# Substitutions in a minibinder against a TauD/TfdA-like domain-containing protein

The target is a TauD/TfdA-like domain-containing protein from Bacteroidota.

Target sequence: MFHTFIKDISYSTSIDFPEQLKKLIKETKVVHLKDLPENIDYKEFYSDLVLQLGEIVGIGEDALTGNATQEQWTDIRYDKARETTFRHSNTRQPLHTDAAYASFDLDVNFFFCLENAEIGGATTFVDAESIIYILSKYEPELFDRIQKTEVKFGKGEDQRKTRKIIYREDSVLKLNWNYYRVSPENTVDAKALCEDFHNFLENRIVAAGLQTPVTLKVGDGLFFHDTTILHGRNSFFGERCLIKGGFNFN

Starting minibinder sequence: GRMERLLRRLLADFAQKLREYEERHAAGEKDDETGKERGSGPFSLAYLLEDFAQTLRDYFADAEEERRRQ

Computed backbone of the complex, before any changes:
């Protein structure tokens, strides 16, 4: 059941490969692209490929201020000097959506791997349907509260978004969540809701082993919906560098 | 071998993280399991231990795969 939202695809030089990939991303929430040729310019390759999949979104942020920069590509690299941020740490990153606090909406997050960690560093996933099923079954009072409460999220000086954590758009079930970006401007009740939901995710999903890990090799790409899943990252050891981008379907 | 040297490096890294935690605790810093005030990851002892446990599981999975290839 969980595996139906995650699929692998091997790179092909077929002229129709970009369209095949695009369809697979639309039909499947997480797609791991494998088997690229070795020793090519991956940044150039993925830049060209993504332009065939959709419209690139300027997702960049200043690592220290959290302010938007409109850059299309962002490195996610361990950096001791900046390790107090998730972007540059080697710690586990809890389940979240990337555009939870952003002024834009994002259909697809995209990573490609320039250096994989010596140990660990998988990206982890849980789909919205599984989260909501478990929430409604094991925490029905929390499930009721979450459907009634809008939450303010923010980062830096200029990124703000107010949204329900669980919402529907065109009949599609979606999530908007980042624990570390819940705004201090929320009401007492909304803050308490966010603490309870964070604890639910950690105790009922993460600790229960219900995340699905995907580990990239150098050259691999990873495409995943921003709002129909939550994603996180396992801790790691060693050097690691992924390049992050995002796009909306045309 | 290579895997034994990697394990020693992992253990040394964890030992360094524990020393850094102890220095912060001795300086009066409280555990901050959310990291919200800093906009970053947690400094709690529990979170540090959970990260190490996960990385160690990943190490042993890698070590088993390496053994099967040989």
């Amino acid at each position: 059941m969980f595996h139906t939202f995650i699929k692998d695809i091997s790179y092909s030089t077929s002229i129709d490969f970009p369209e095949q990939l695009k369809k697979l991303i639309k039909e499947t929430k997480v797609v791991h692209l494998k088997d690229l040729p070795e020793n090519i310019d991956y940044k150039e390759f993925y830049s060209d490929l993504v332009l065939q999949l959709g419209e690139i979104v300027g997702i960049g942020e200043d690592a220290l201020t959290g302010n938007a920069t409109q850059e299309q590509w962002t490195d996610i690299r361990y950096d001791k000097a900046r390790e107090t941020t998730f972007r540059h740490s080697n710690t586990r990153q809890p389940l979240h959506t990337d555009a939870a606090y952003a002024s834009f909406d994002l259909d697809v997050n995209f990573f490609f791997c320039l250096e994989n960690a010596e140990i660990g560093g998988a990206t982890t996933f849980v789909d919205a349907e599984s989260i909501i099923y478990i929430l409604s079954k094991y925490e029905p009072e929390l499930f009721d509260r979450i459907q009634k409460t809008e939450v303010k999220f923010g980062k830096g000086e200029d990124q703000r978004k107010t949204r329900k954590i669980i919402y529907r758009e065109d009949s599609v079930l979606k999530l908007n969540w980042n624990y570390y970006r819940v705004s201090p401007e929320n009401t007492v009740d909304a803050k308490a809701l966010c603490e309870d939901f964070h604890n639910f995710l950690e105790n009922r999903i993460v600790a229960a082993g219900l995340q699905t890990p995907v580990t990239l090799k150098v050259g691999d790409g990873l495409f995943f919906h921003d709002t129909t899943i939550l994603h996180g990252r396992n801790s790691f050891f060693g050097e690691r560098c992924l390049i992050k981008g995002g796009f909306n379907f045309n | 071998g290579r895997m034994e040297r990697l394990l020693r490096r992992l253990l040394a890294d964890f030992a360094q993280k524990l020393r850094e935690y102890e220095e912060r605790h001795a300086a009066g810093e409280k555990d901050d399991e959310t990291g919200k005030e800093r906009g970053s990851g947690p400094f709690s002892l529990a979170y540090l231990l959970e990260d190490f446990a996960q990385t160690l599981r990943d190490y042993f999975a890698d070590a088993e795969e390496e053994r099967r290839r040989q």

All structures and binding effects described here, however plausible, are computed predictions rather than measurements.

(1) Here is what L10R/E50G does to the starting binder: it sharply lowers predicted affinity. Binder L10, in helix 1, originally rests against target I119 and F237, while E50, in helix 2, only grazes target R92. The variant cannot be placed reliably on the target, so its contacts are unknown. Putting a charge against two hydrophobic side chains is a likely cost, although glycine may also destabilize helix 2. The starting sequence remains the working design.

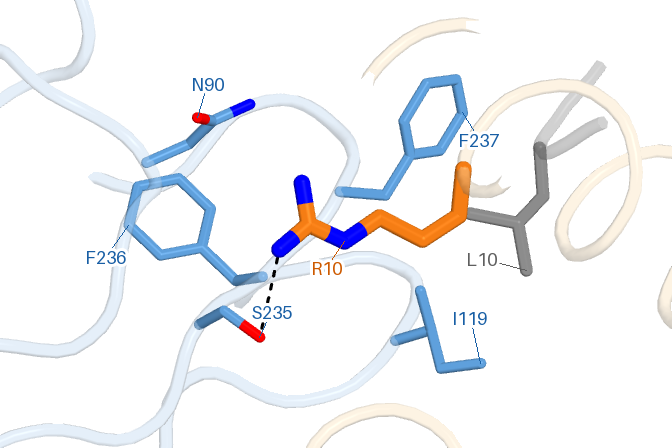
L10R near target I119 and F237, with the old side chain in gray, the new one in orange and target residues in blue. Each close-up shows one of several predicted models, with close polar atoms joined by dashes; the text counts only contacts that most of the models share.

(2) With G41D/Y59F, the predicted affinity of the binder stays about where it was. Binder loop position 41 makes no consistent target contact as either glycine or aspartate. In helix 2, F59 lies against target I119 just as Y59 does, which suggests that the ring supplies this contact and the hydroxyl is dispensable. Neither substitution is carried forward.

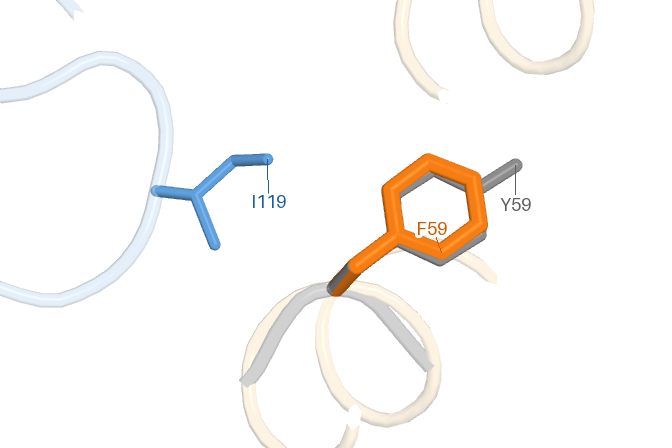
Y59F beside target I119.

(3) The K17L/E50D substitutions are predicted to reduce affinity greatly. In the working design, K17 of helix 1 hydrogen-bonds to target N90, which a leucine side chain cannot do. Aspartate keeps the charge at binder position 50 but has less reach toward target R92. No dependable model of the complex emerges, so either change could be responsible, and both are dropped.

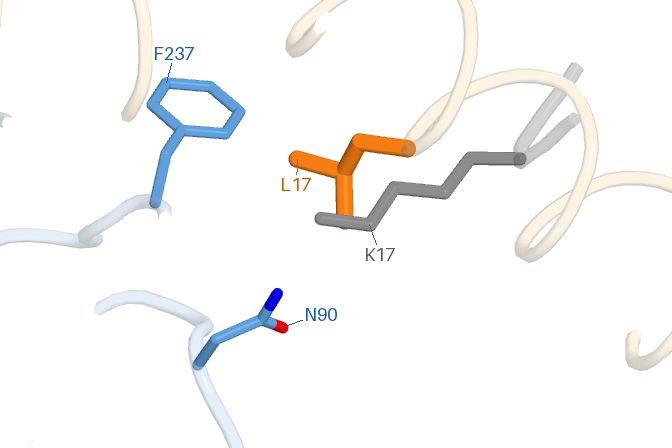
K17L with target N90 and F237.

(4) For the T55L/D58S variant, computed affinity stays roughly level with that of the working design. In helix 2, T55 touches target I119 and hydrogen-bonds to S235, whereas leucine packs against target S235 and F236. Binder D58 lies against target G120, which serine only brushes. Elsewhere, binder Q54 gains hydrogen bonds to target N234 and S235, while binder L10 and Y47 lose their packing against target I119 and R92, respectively. Gains and losses may cancel, and the pair is not adopted.

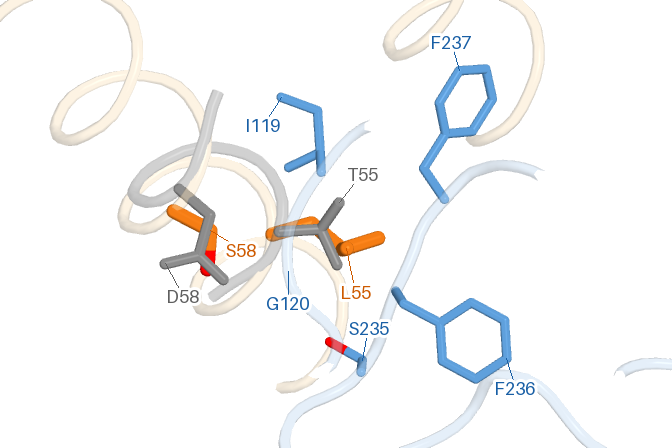
T55L/D58S among target I119, G120, S235, F236 and F237.

(5) R9F/T34Y lowers this binder's predicted affinity by a wide margin. R9, in helix 1, forms a salt bridge with target E118 and leans on F237, and phenylalanine cannot supply that charge pairing. Binder T34, in the loop, makes only glancing contact with target Y180, and a much larger ring may be hard to accommodate there. The variant has no trustworthy bound arrangement with which to test either explanation, and it is set aside.

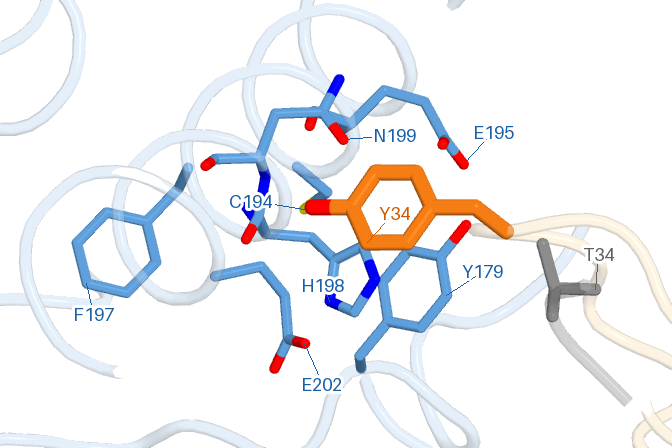
T34Y laid onto the earlier design's pose, with target residues including Y179, E195, H198 and E202.

(6) With R9L/E20R/D62P, modelled affinity falls steeply. Leucine at binder position 9 loses the salt bridge to target E118 and scarcely reaches I119 and F237. In helix 1, E20 pairs with target K80 but sits near the like-charged E83, and arginine pairs with E83 instead. Proline removes the faint contacts of binder D62 and may distort helix 2. The binder also shifts, with L6 leaving target E118 and F237 and L10 leaving target I119. New contacts elsewhere apparently do not compensate, and the working design stands.

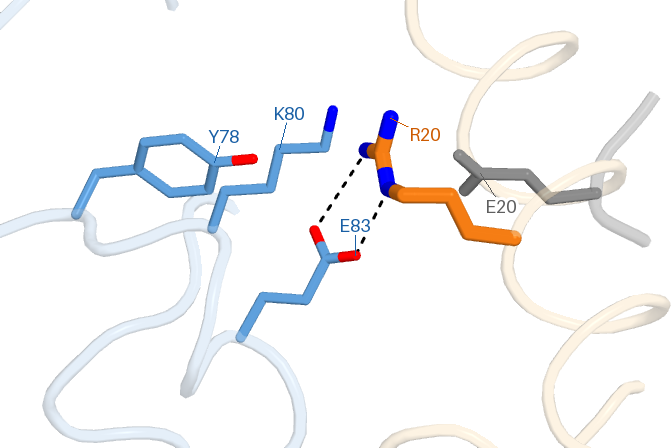
E20R with target Y78, K80 and E83.

(7) The L6M/K36V substitutions reduce predicted affinity. In helix 1, L6 fits against target E118, I119 and F237, and methionine keeps the first two but misses F237. In the binder loop, V36 contacts target Y179, where K36 contacted Y180. Binder L10 and Y47 also lose packing against target I119 and R92, respectively. A looser fit of helix 1 is a reasonable explanation, though the loop change may contribute. Neither is kept.

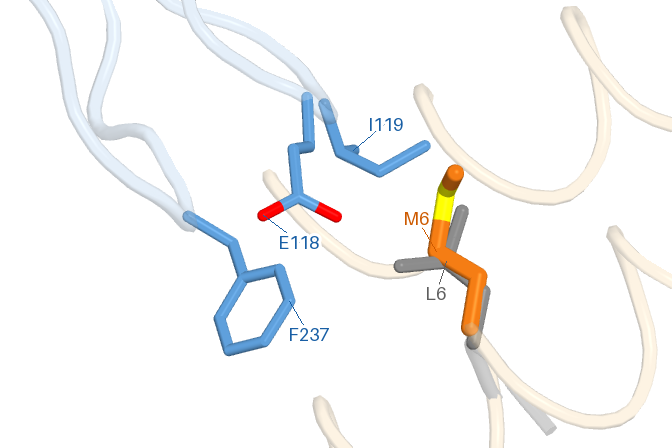
L6M with target E118, I119 and F237.

(8) For the G39S/S40W variant, expected affinity stays about level with that of the working design. Binder loop position 39 has no lasting contact before or after the change. S40 skims target Y180, but tryptophan finds no stable partner despite its large surface, so added bulk here seems to offer little. Binder Q54 stops packing against target N234, with no evident net cost. The working design is unchanged.

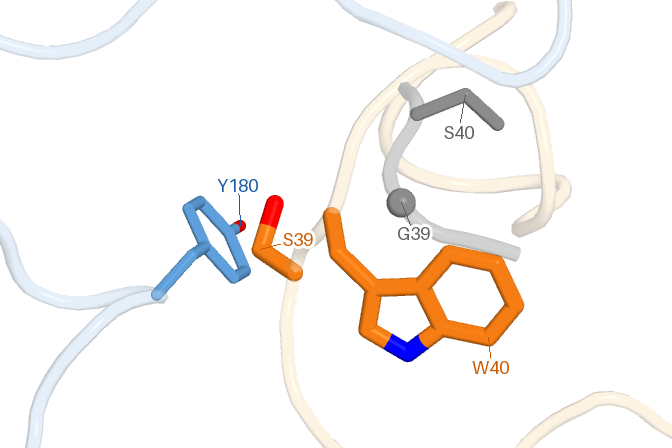
G39S/S40W near target Y180, with the old binder laid onto the new pose.

(9) Here is what K17L/T34F does to this binder: it lowers predicted affinity severely. Leucine again cannot make the hydrogen bond from binder position 17 to target N90, and an aromatic ring again replaces the small T34 near target Y180. The modelled placement is too uncertain to assign new contacts. The result echoes rounds 3 and 5, but none of these rounds isolates either position. The pair is discarded.

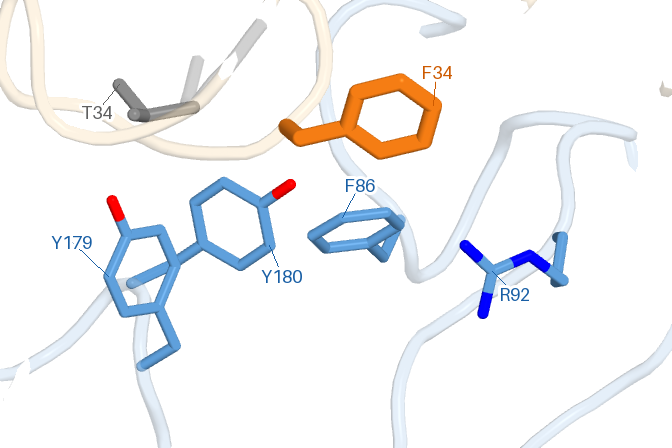
T34F laid onto the earlier design's pose, with target F86, R92, Y179 and Y180.

(10) With D13Y/K17R/G35D, computed affinity falls far below that of the working design. Binder D13, in helix 1, sits against target F237, where tyrosine may be too large. Arginine preserves the charge of K17 but may not reproduce its hydrogen bond to target N90. Binder G35 has no regular target contact, though replacing it could restrict the loop. Without a reliable bound structure these remain conjectures, and none of the changes is retained.

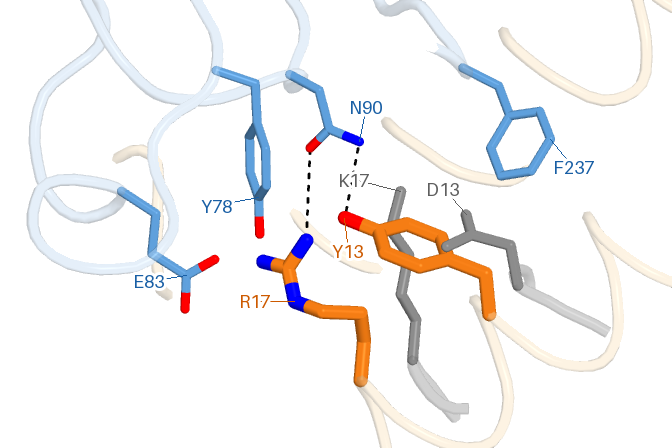
D13Y/K17R with target Y78, E83, N90 and F237.

(11) The S40G/G41P substitutions enhance predicted affinity. Binder G41 had no settled contact, whereas proline nestles against target T84, T85, F86 and T91. G40 only brushes the target. Binder Q54 gains hydrogen bonds to target N234 and S235, while Y47 loses its packing against target R92.

Proline offers a compact nonpolar ring and a restrained backbone, which aspartate in round 2 did not, and the neighbouring glycine may let the loop turn to present it. Their contributions cannot be separated, and both enter the working design.

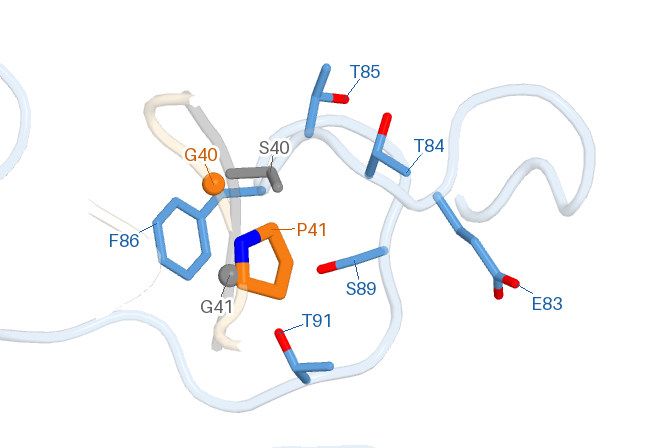
S40G/G41P with target residues including T84, T85, F86 and T91.

(12) For the D51N/T55A/D62M variant, predicted affinity rises relative to the updated working design. All three positions are in helix 2. N51 preserves the contacts of aspartate, packing against target T91 and S235 and hydrogen-bonding to S235 and the R92 backbone. A55 gives up the threonine hydrogen bond to target S235, while M62 packs against target I119, which aspartate hardly reached. Binder E50 gains a salt bridge to target R92, and P41 loses contact with target T91.

Added hydrophobic contact and the removal of negative charges may both help, although no substitution can be credited alone. All three are carried forward.

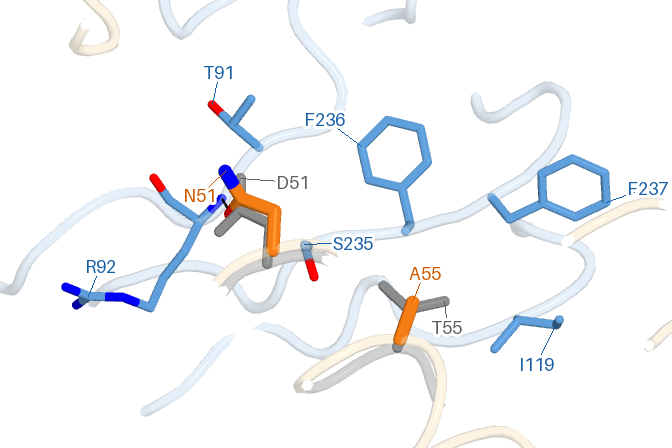
D51N/T55A with target residues including T91, R92, I119 and S235.

(13) L6W/P42F greatly lowers this binder's modelled affinity. Like methionine in round 7, tryptophan at binder position 6 retains target E118 and I119 but loses F237. In the loop, P42 lightly touches target Y180, whereas phenylalanine lies against T84, T85 and F86. A backbone hydrogen bond from binder T34 to target Y180 also disappears. The new aromatic contacts may be outweighed by a poorer fit at position 6 or an altered loop, and the pair is not kept.

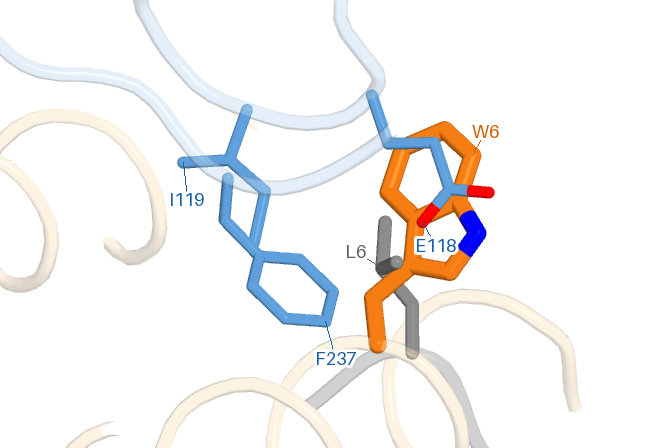
L6W with target E118, I119 and F237.

(14) With L6V/E50Y, the expected affinity of the binder falls. The shorter valine reaches only target I119, leaving E118 and F237. Tyrosine at binder position 50 lies against target R92 but cannot replace the glutamate's salt bridge. Either loss could matter, although every replacement of L6 has now lost F237 and accompanied a poorer prediction. The working design keeps L6 and E50.

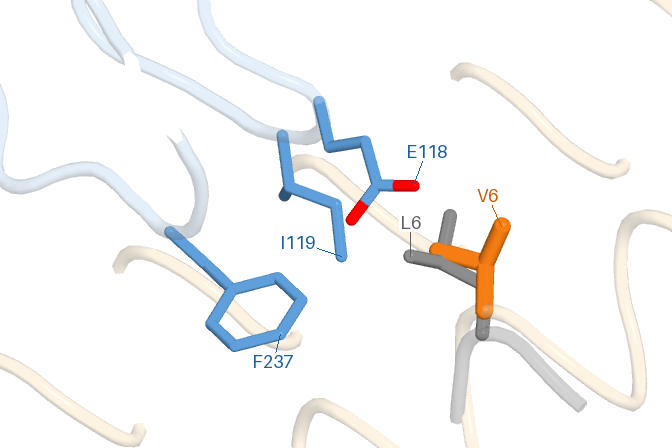
L6V with target E118, I119 and F237.

(15) The R9N/M62K substitutions strongly reduce predicted affinity. Binder N9 still touches target F237, but the salt bridge to E118 is gone. Binder K62 hydrogen-bonds to the backbone of target E118, in place of methionine's packing against I119. Together with rounds 5 and 6, this points to a need for the long, positively charged R9, though each of those variants carries other changes too. Neither substitution is adopted.

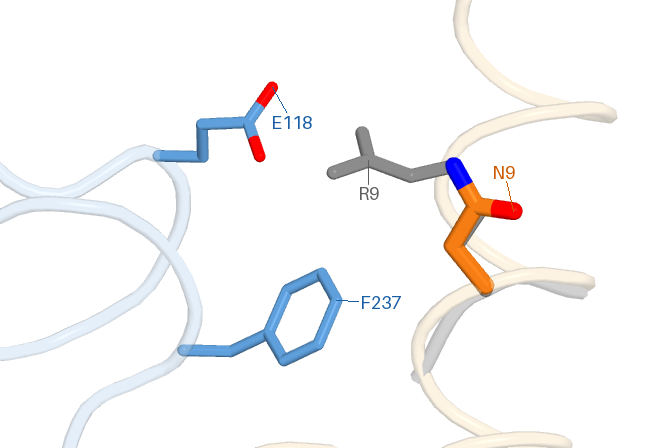
R9N with target E118 and F237.

(16) For the Y47F/A55L variant, computed affinity rises relative to the working design. In helix 2, F47 keeps the packing against target T91 but gives up the tyrosine's hydrogen bonds to T91 and the R92 backbone. Where binder A55 made only marginal contact, leucine fits against target I119, S235, F236 and F237. Binder P41 also regains target T91.

Fuller hydrophobic packing at position 55 is a plausible cause. However, L55 brought no net gain alongside D58S in round 4, so its value may depend on its surroundings, and Y47F may contribute. Both substitutions are kept.

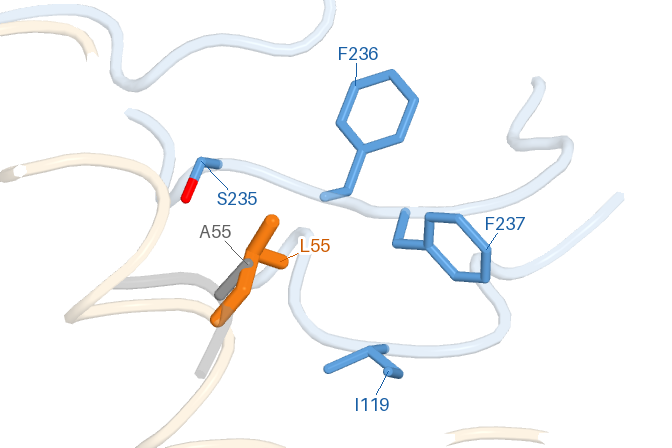
A55L with target I119, S235, F236 and F237.

The design from round 16 is the best overall, with far better predicted binding than the start and a confidently modelled interface. It differs from the starting sequence by S40G/G41P/Y47F/D51N/T55L/D62M.

Final sequence: GRMERLLRRLLADFAQKLREYEERHAAGEKDDETGKERGGPPFSLAFLLENFAQLLRDYFAMAEEERRRQ

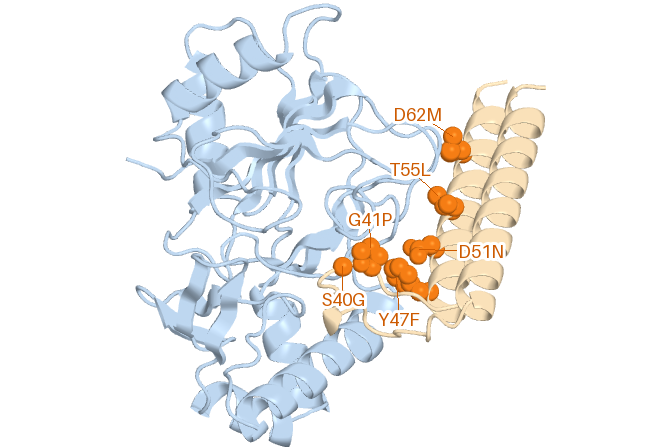
The whole final complex, with the target in pale blue, the binder in pale orange and side chains that differ from the start as orange spheres.

The predictions favor a binder that covers target I119 and F237 with hydrophobic side chains from both helices. Leucines at binder positions 6, 10 and 55 contact both residues, while an aromatic ring at 59 and methionine at 62 add to the packing around I119. In the binder loop, proline at 41, preceded by glycine, suits the surface formed by target T84, T85, F86 and T91. Binder position 47 also covers T91 with a ring that appears not to need a hydroxyl.

Around this packing, the favored design pairs binder R9, E20, K36 and E50 with the oppositely charged target E118, K80, E195 and R92, respectively. Among these pairs, the evidence is strongest for R9. The amide residues at binder positions 51 and 54 supply hydrogen bonds to the backbone of target R92 and to N234 and S235.

The predictions disfavor replacing binder L6, removing the charge of R9 or introducing a charge at L10. They also argue for caution with aromatic rings at binder position 34 and with replacing K17, even though K17's hydrogen bond is not among the final contacts. Because every round combines substitutions, these preferences are inferences from combined changes.